User: The target is an L,D-transpeptidase from Gammaproteobacteria: MKKTLSVLVKMSLFLSASSLAIPLDAAQSKHPKHHKSSVSASIPAEGRKVFIFNPRSLNWSIYGANGKLVRSGKAVGGKGYCPDVKRACRTPVGAYAIYHKEGPHFISSKYPLPRGGASMPWAMFFYKGFAIHGSNEMPGHHASHGCIRVYPNDARWMSGTLPVGTKVVVKSY

The starting nanobody is: DVQLQASGGGSVQAGGSLRLSCVASQNIFNVNAMGWYRQVPGSQRERVALIIGDQTYYAGSVEGRFTISRDNAKNSIYLQMNNLKPEDSAVYYCRADSIRPYWGQGTQVTVSS

Predicted starting complex, target first:
């Protein structure tokens, strides 16, 4: 058995493999941040509604108790560092549940420092003092002290849709 | 289930002070919003004070006079009530928010002119 036959077969397989792996698809990012298919149409059913914040793609998605996607939209979370409190202020990664909800006129008692007064319409608290709430300040980057900002119309809809006990998932950065 | 026991009510003259205590039967260390509510006969129960994490919130009628605080080691919240007015007379209830709300028994506060 000669070495030349084994080399030719291996070279033929490389050519076949390159044609099977269409270069046009491989030229695209495996996980493009702005590709709409990056939000899954379903998740495993949990028997309760699930809110997911993806800080890498700056979005939220909501799944029904059956695990099917209901809606998604833009979200903004906490900054890497907050100069006013001189600490990291990222939204904590983890799984939580909404435990307390407030109405359209709720305001922060803390921010802006020192007196508070920042609007937090439709706040849905899920962990310590962190909440999902409406905001008109929705830049293309993380900007809060750790709360999850959504557009005000989305927050109003969420407040009417997400009961206390809704799961809240903050994905990895 | 969380059981809440409120205490520290009583009678005082206007301008006086009281401190209410609320003790939970279980460790509430990391999760809940806690608050104080009050009710006079014939009226709905109203929220007086709320503590969520390190943030506090007050009804306008009590702001600057009442202070809510939390001691996780004692599974307790408190309401310090200063410069009491006759309008503050009510039954006071503590509440804990978890997967569902839990209410304590009321404690009567009576402020005389």

Where do they meet?

Model: At a patch of target strands and loops. With each chain numbered sequentially, binder A33, L50 and D97 gather around target H100, while binder R47 and D54 form salt bridges to target E102 and K110. CDR2 also lies against target F106, S108, S109 and F125. All structures here are models, and the binding effects are computed from them, not measured.

User: What does Y57K do?

Model: Predicted binding is essentially unchanged, so the starting design remains the baseline. In CDR2, tyrosine rests against target F106, S108 and S109. Lysine keeps only F106, suggesting that the ring is dispensable.

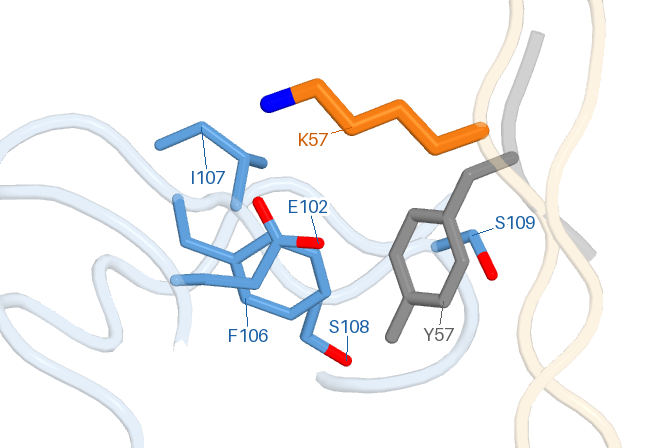
Y57K, with the old side chain gray, the new one orange, and target residues including F106, S108 and S109 blue. Each close-up shows one of several predicted models, with close polar atoms joined by dashes; the text goes by what most predictions agree on, which may be fewer bonds.

User: And I52H?

Model: This mutant ranks far lower. The CDR2 isoleucine sits against target F125, and histidine leaves no reliable docking arrangement. A polar ring may be a poor substitute at this hydrophobic contact.

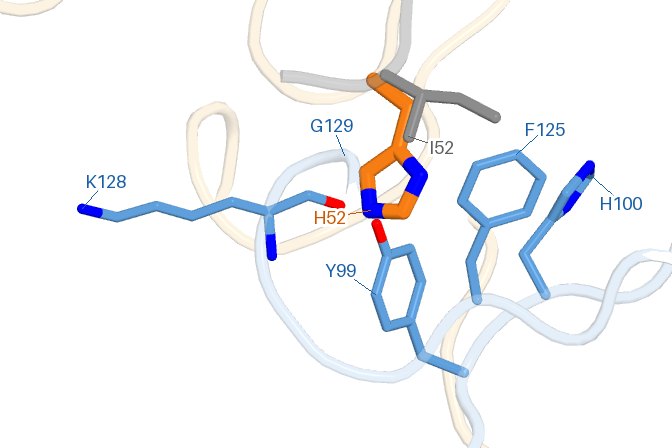
I52H overlaid on the baseline pose, with target Y99, H100 and F125.

User: What about L50V+G53I+S98A?

Model: Predicted binding is much weaker. In CDR2, valine only grazes target H100, where leucine packs, while I53 gains contact with target K128. In CDR3, A98 loses a faint contact with target V164. The binder shifts, and its Q55 loses a hydrogen bond to the target S109 backbone. No single change can be blamed.

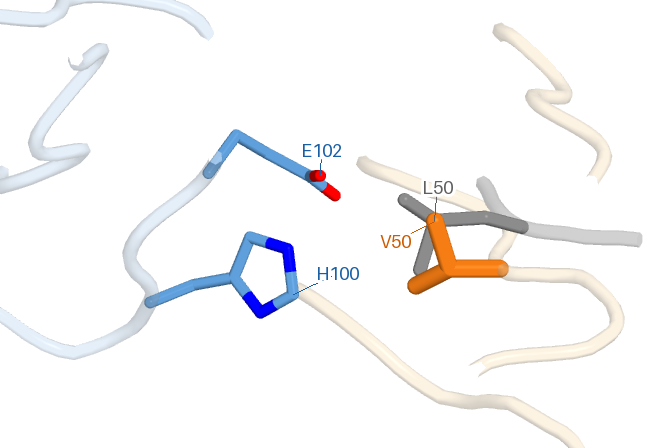
L50V beside target H100 and E102.

User: How does Y57N fare?

Model: It ranks higher and becomes the baseline. Asparagine, like lysine, keeps only target F106, so its own contacts don't explain the gain. The benefit may arise elsewhere: binder N30 gains a backbone hydrogen bond with target K128, and binder D54 now packs against target K110.

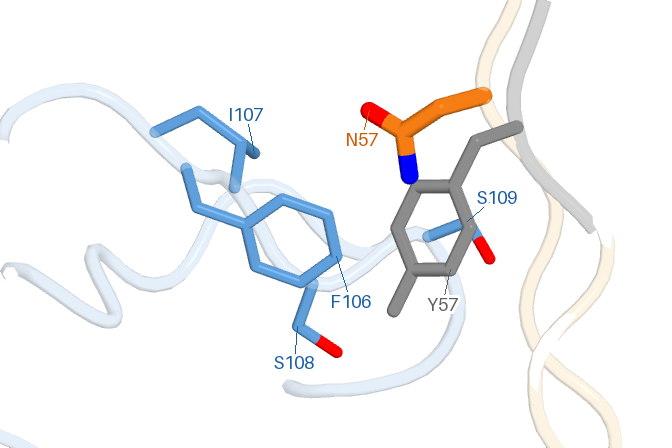
Y57N with target F106, S108 and S109.

User: What happens with G53L?

Model: It is predicted to be tolerated, but brings no gain and isn't kept. Leucine rests on target K128, which glycine only brushes, while binder N30 loses its hold on that lysine. The effects may cancel.

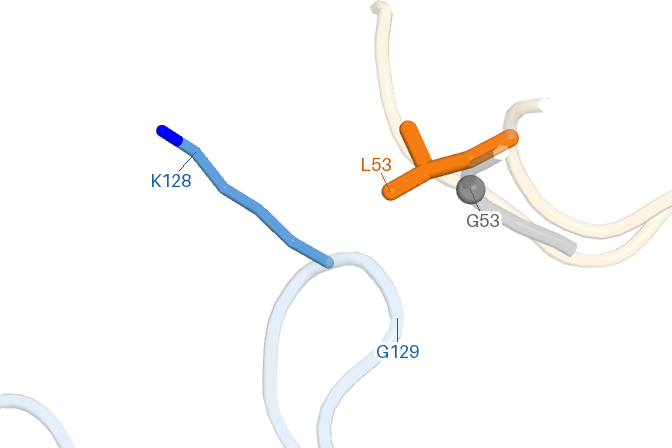
G53L near target K128 and G129.

User: And S98T?

Model: Predicted binding is improved, and the change carries forward. Both side chains merely skim target Y99 and V164. Binder A33 gains packing against target Y99, while binder N30 loses its bond to target K128. Threonine's branch might settle CDR3, but the contacts give no clear explanation.

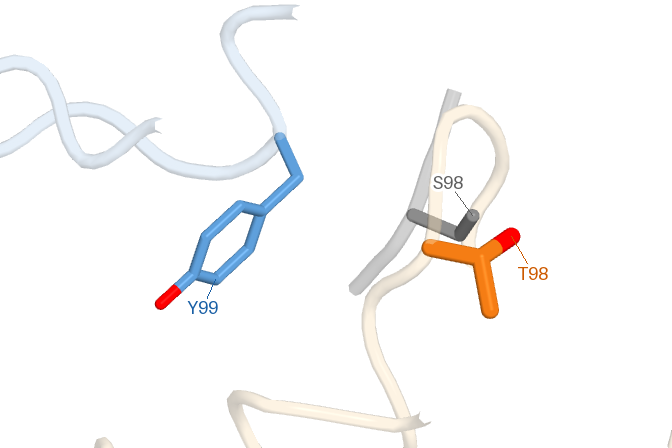
S98T beside target Y99.

User: What about I99T?

Model: The mutant is less likely to bind, by the model. This CDR3 isoleucine lightly touches target A97, V164 and G165, whereas threonine reaches only V164. Even loose hydrophobic cover seems to count here.

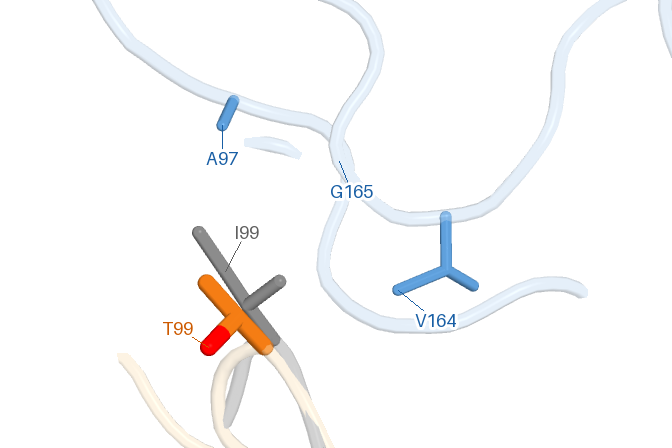
I99T with target A97, V164 and G165.

User: How does N32W+L50N+Q55V compare?

Model: It ranks far below the baseline. Beforehand, N32 in CDR1 lies against target Y99 and K128, binder L50 meets target H100, and binder Q55 hydrogen-bonds to target S108 and S109. The mutant cannot be placed with confidence, so added bulk, lost packing and lost hydrogen bonds all remain possible causes.

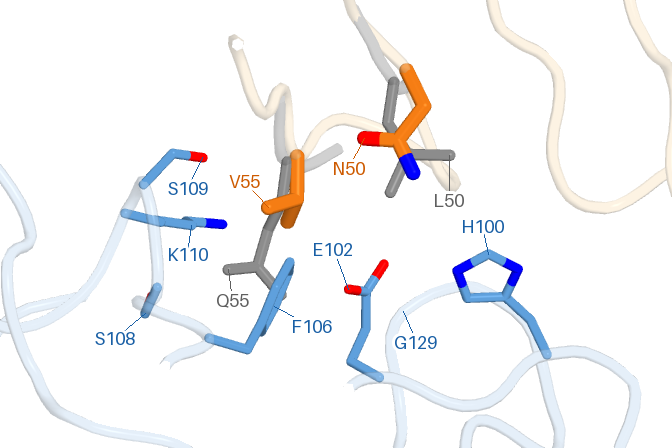
Q55V+L50N overlaid on the baseline pose, with target H100, S108 and S109.

User: And V31L+Q55M+P101S?

Model: Predicted binding is stronger, making this the baseline. In CDR1, L31 reaches target Y127 and K128, where valine has no stable contact. M55 trades glutamine's hydrogen bonds for packing against target S108, M120, F125 and G129, a partly hydrophobic surface that plausibly suits a flexible, nonpolar chain. Binder position 101 makes no consistent contact either way. The changes arrive together, so their shares of the gain are unknown.

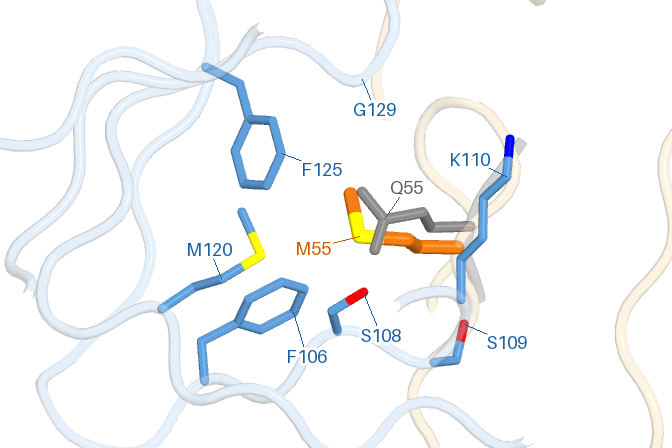
Q55M among target S108, M120, F125 and G129.

User: What does L50R do?

Model: It is predicted to be severely damaging. Leucine in this baseline just grazes target H100, E102 and F106. Arginine forms a salt bridge with E102 and leans on F106, but packing is lost between binder L31 and target Y127, and between binder D97 and target H100. Fitting the long, charged chain may disturb the wider interface.

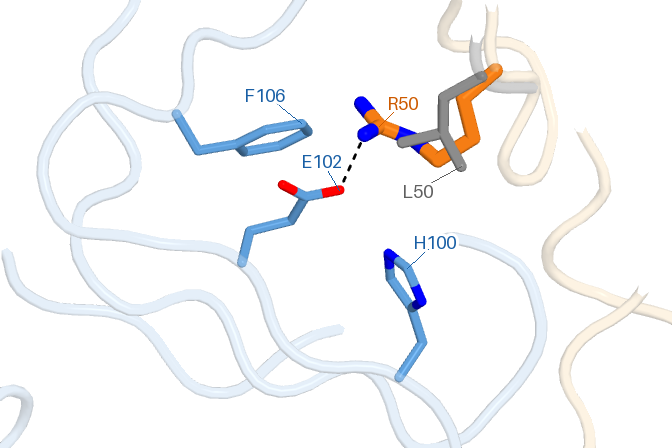
L50R with target H100, E102 and F106.

User: And L50G?

Model: Predicted binding is reduced. Glycine gives up leucine's light contacts, and binder N57 no longer rests on target F106. Leucine probably fills space and supports its neighbors.

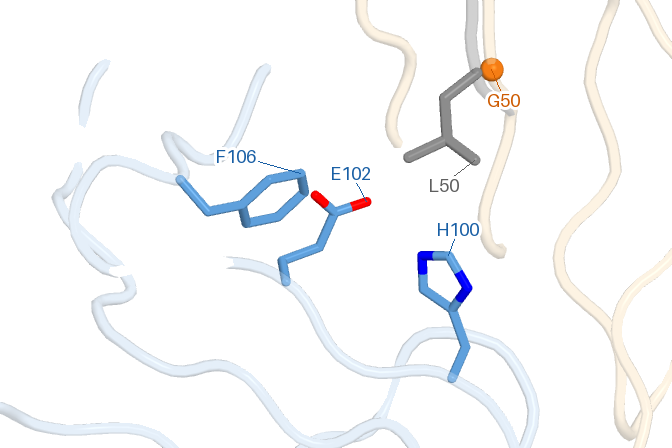
L50G near target H100, E102 and F106.

User: What about N30Q?

Model: It ranks about level, and the baseline keeps N30. Either amide in this CDR1 position only brushes target K128, so the extra length appears to add little.

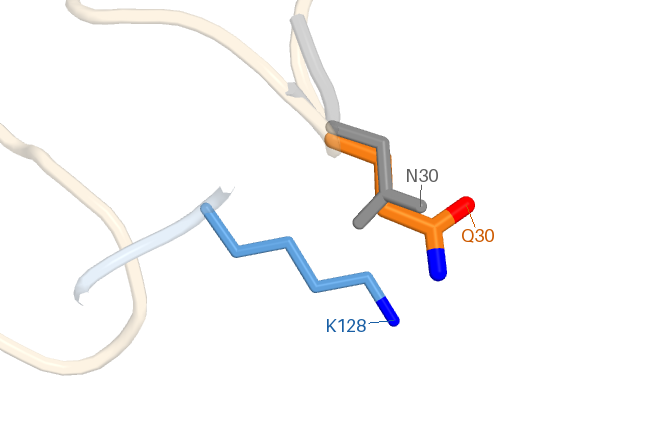
N30Q beside target K128.

User: How does D54N fare?

Model: Predicted binding is weaker. Aspartate packs against target K110 and pairs with its charge, while neutral asparagine only skims target S109 and K110. Binder L31 and D97 also lose some packing. Since the two side chains are similar in shape, charge is the likely difference.

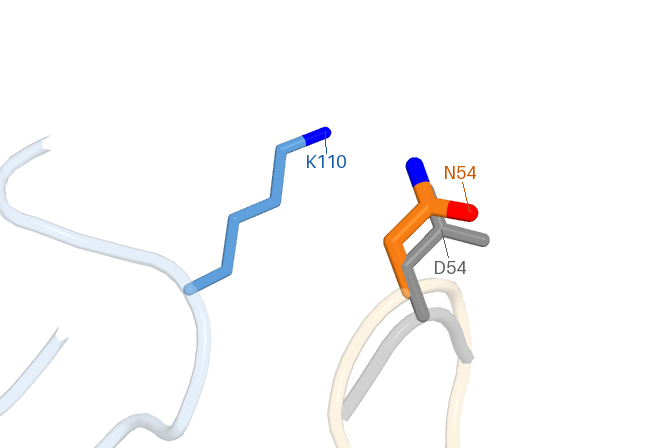
D54N with target K110.

User: And M55G+T56L+T98V?

Model: By the model, this mutant is far less likely to bind. In the baseline, M55 covers the patch around target M120 and F125, the binder T56 backbone hydrogen-bonds to target S109, and binder T98 grazes target Y99 and V164. No dependable pose emerges after the changes. Removing methionine's side chain is a plausible cause, though it isn't isolated.

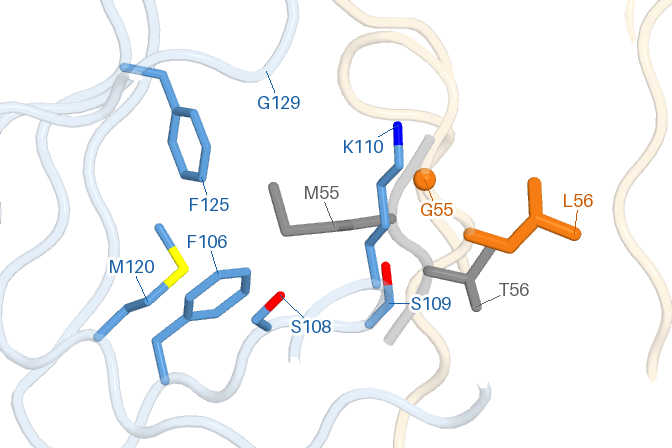
M55G+T56L with target S108, S109, M120 and F125.

User: What happens with A33H?

Model: It ranks much lower. The small CDR1 alanine fits against target H100, and with histidine the binder has no convincing placement. There is probably too little room for a ring.

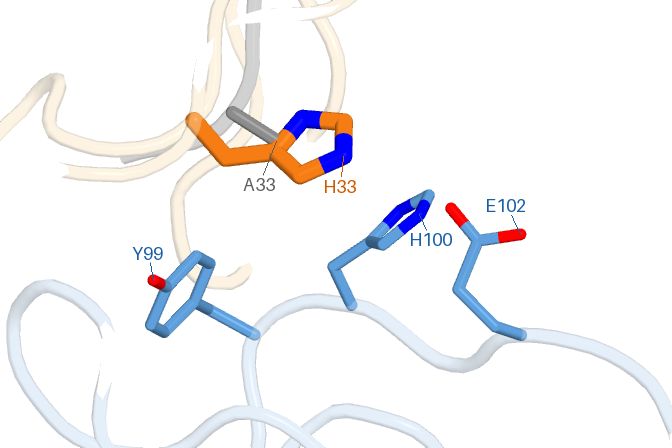
A33H near target Y99, H100 and E102.

User: Which design is best overall?

Model: V31L+Q55M+Y57N+S98T+P101S ranks far higher than the start and has a confidently predicted interface: DVQLQASGGGSVQAGGSLRLSCVASQNIFNLNAMGWYRQVPGSQRERVALIIGDMTNYAGSVEGRFTISRDNAKNSIYLQMNNLKPEDSAVYYCRADTIRSYWGQGTQVTVSS

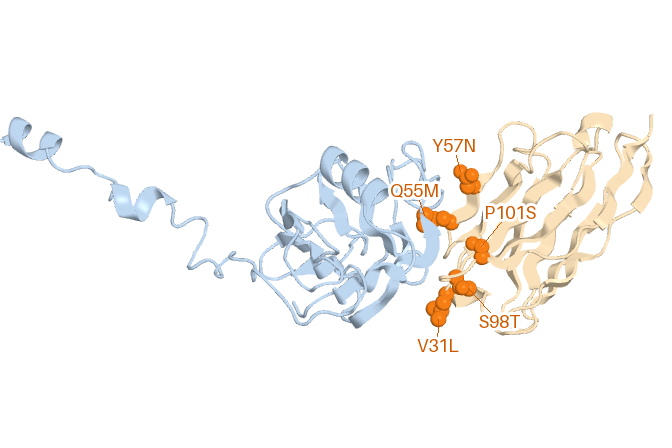
The whole final complex, with the target pale blue, the binder pale orange and side chains that differ from the start as orange spheres.

User: What does this target want from a binder?

Model: The predictions favor hydrophobic packing flanked by charge pairs. On the binder, that means small A33 against target H100, aliphatic I52 against target H100 and F125, and acidic D54 opposite target K110. Binder L31 and M55, favored as part of a combined change, extend the packing to target Y127 and M120. The binder's R47 salt bridge and its hydrogen bonds from D97 and the T56 backbone complete the interface, though none is tested separately.

Elsewhere on the binder, the model prefers asparagine at 57, threonine at 98, and nonpolar L50 and I99, light as their contacts are. It argues against histidine at 33 or 52, neutralizing 54, and either shrinking 50 or putting arginine there, even for an extra salt bridge.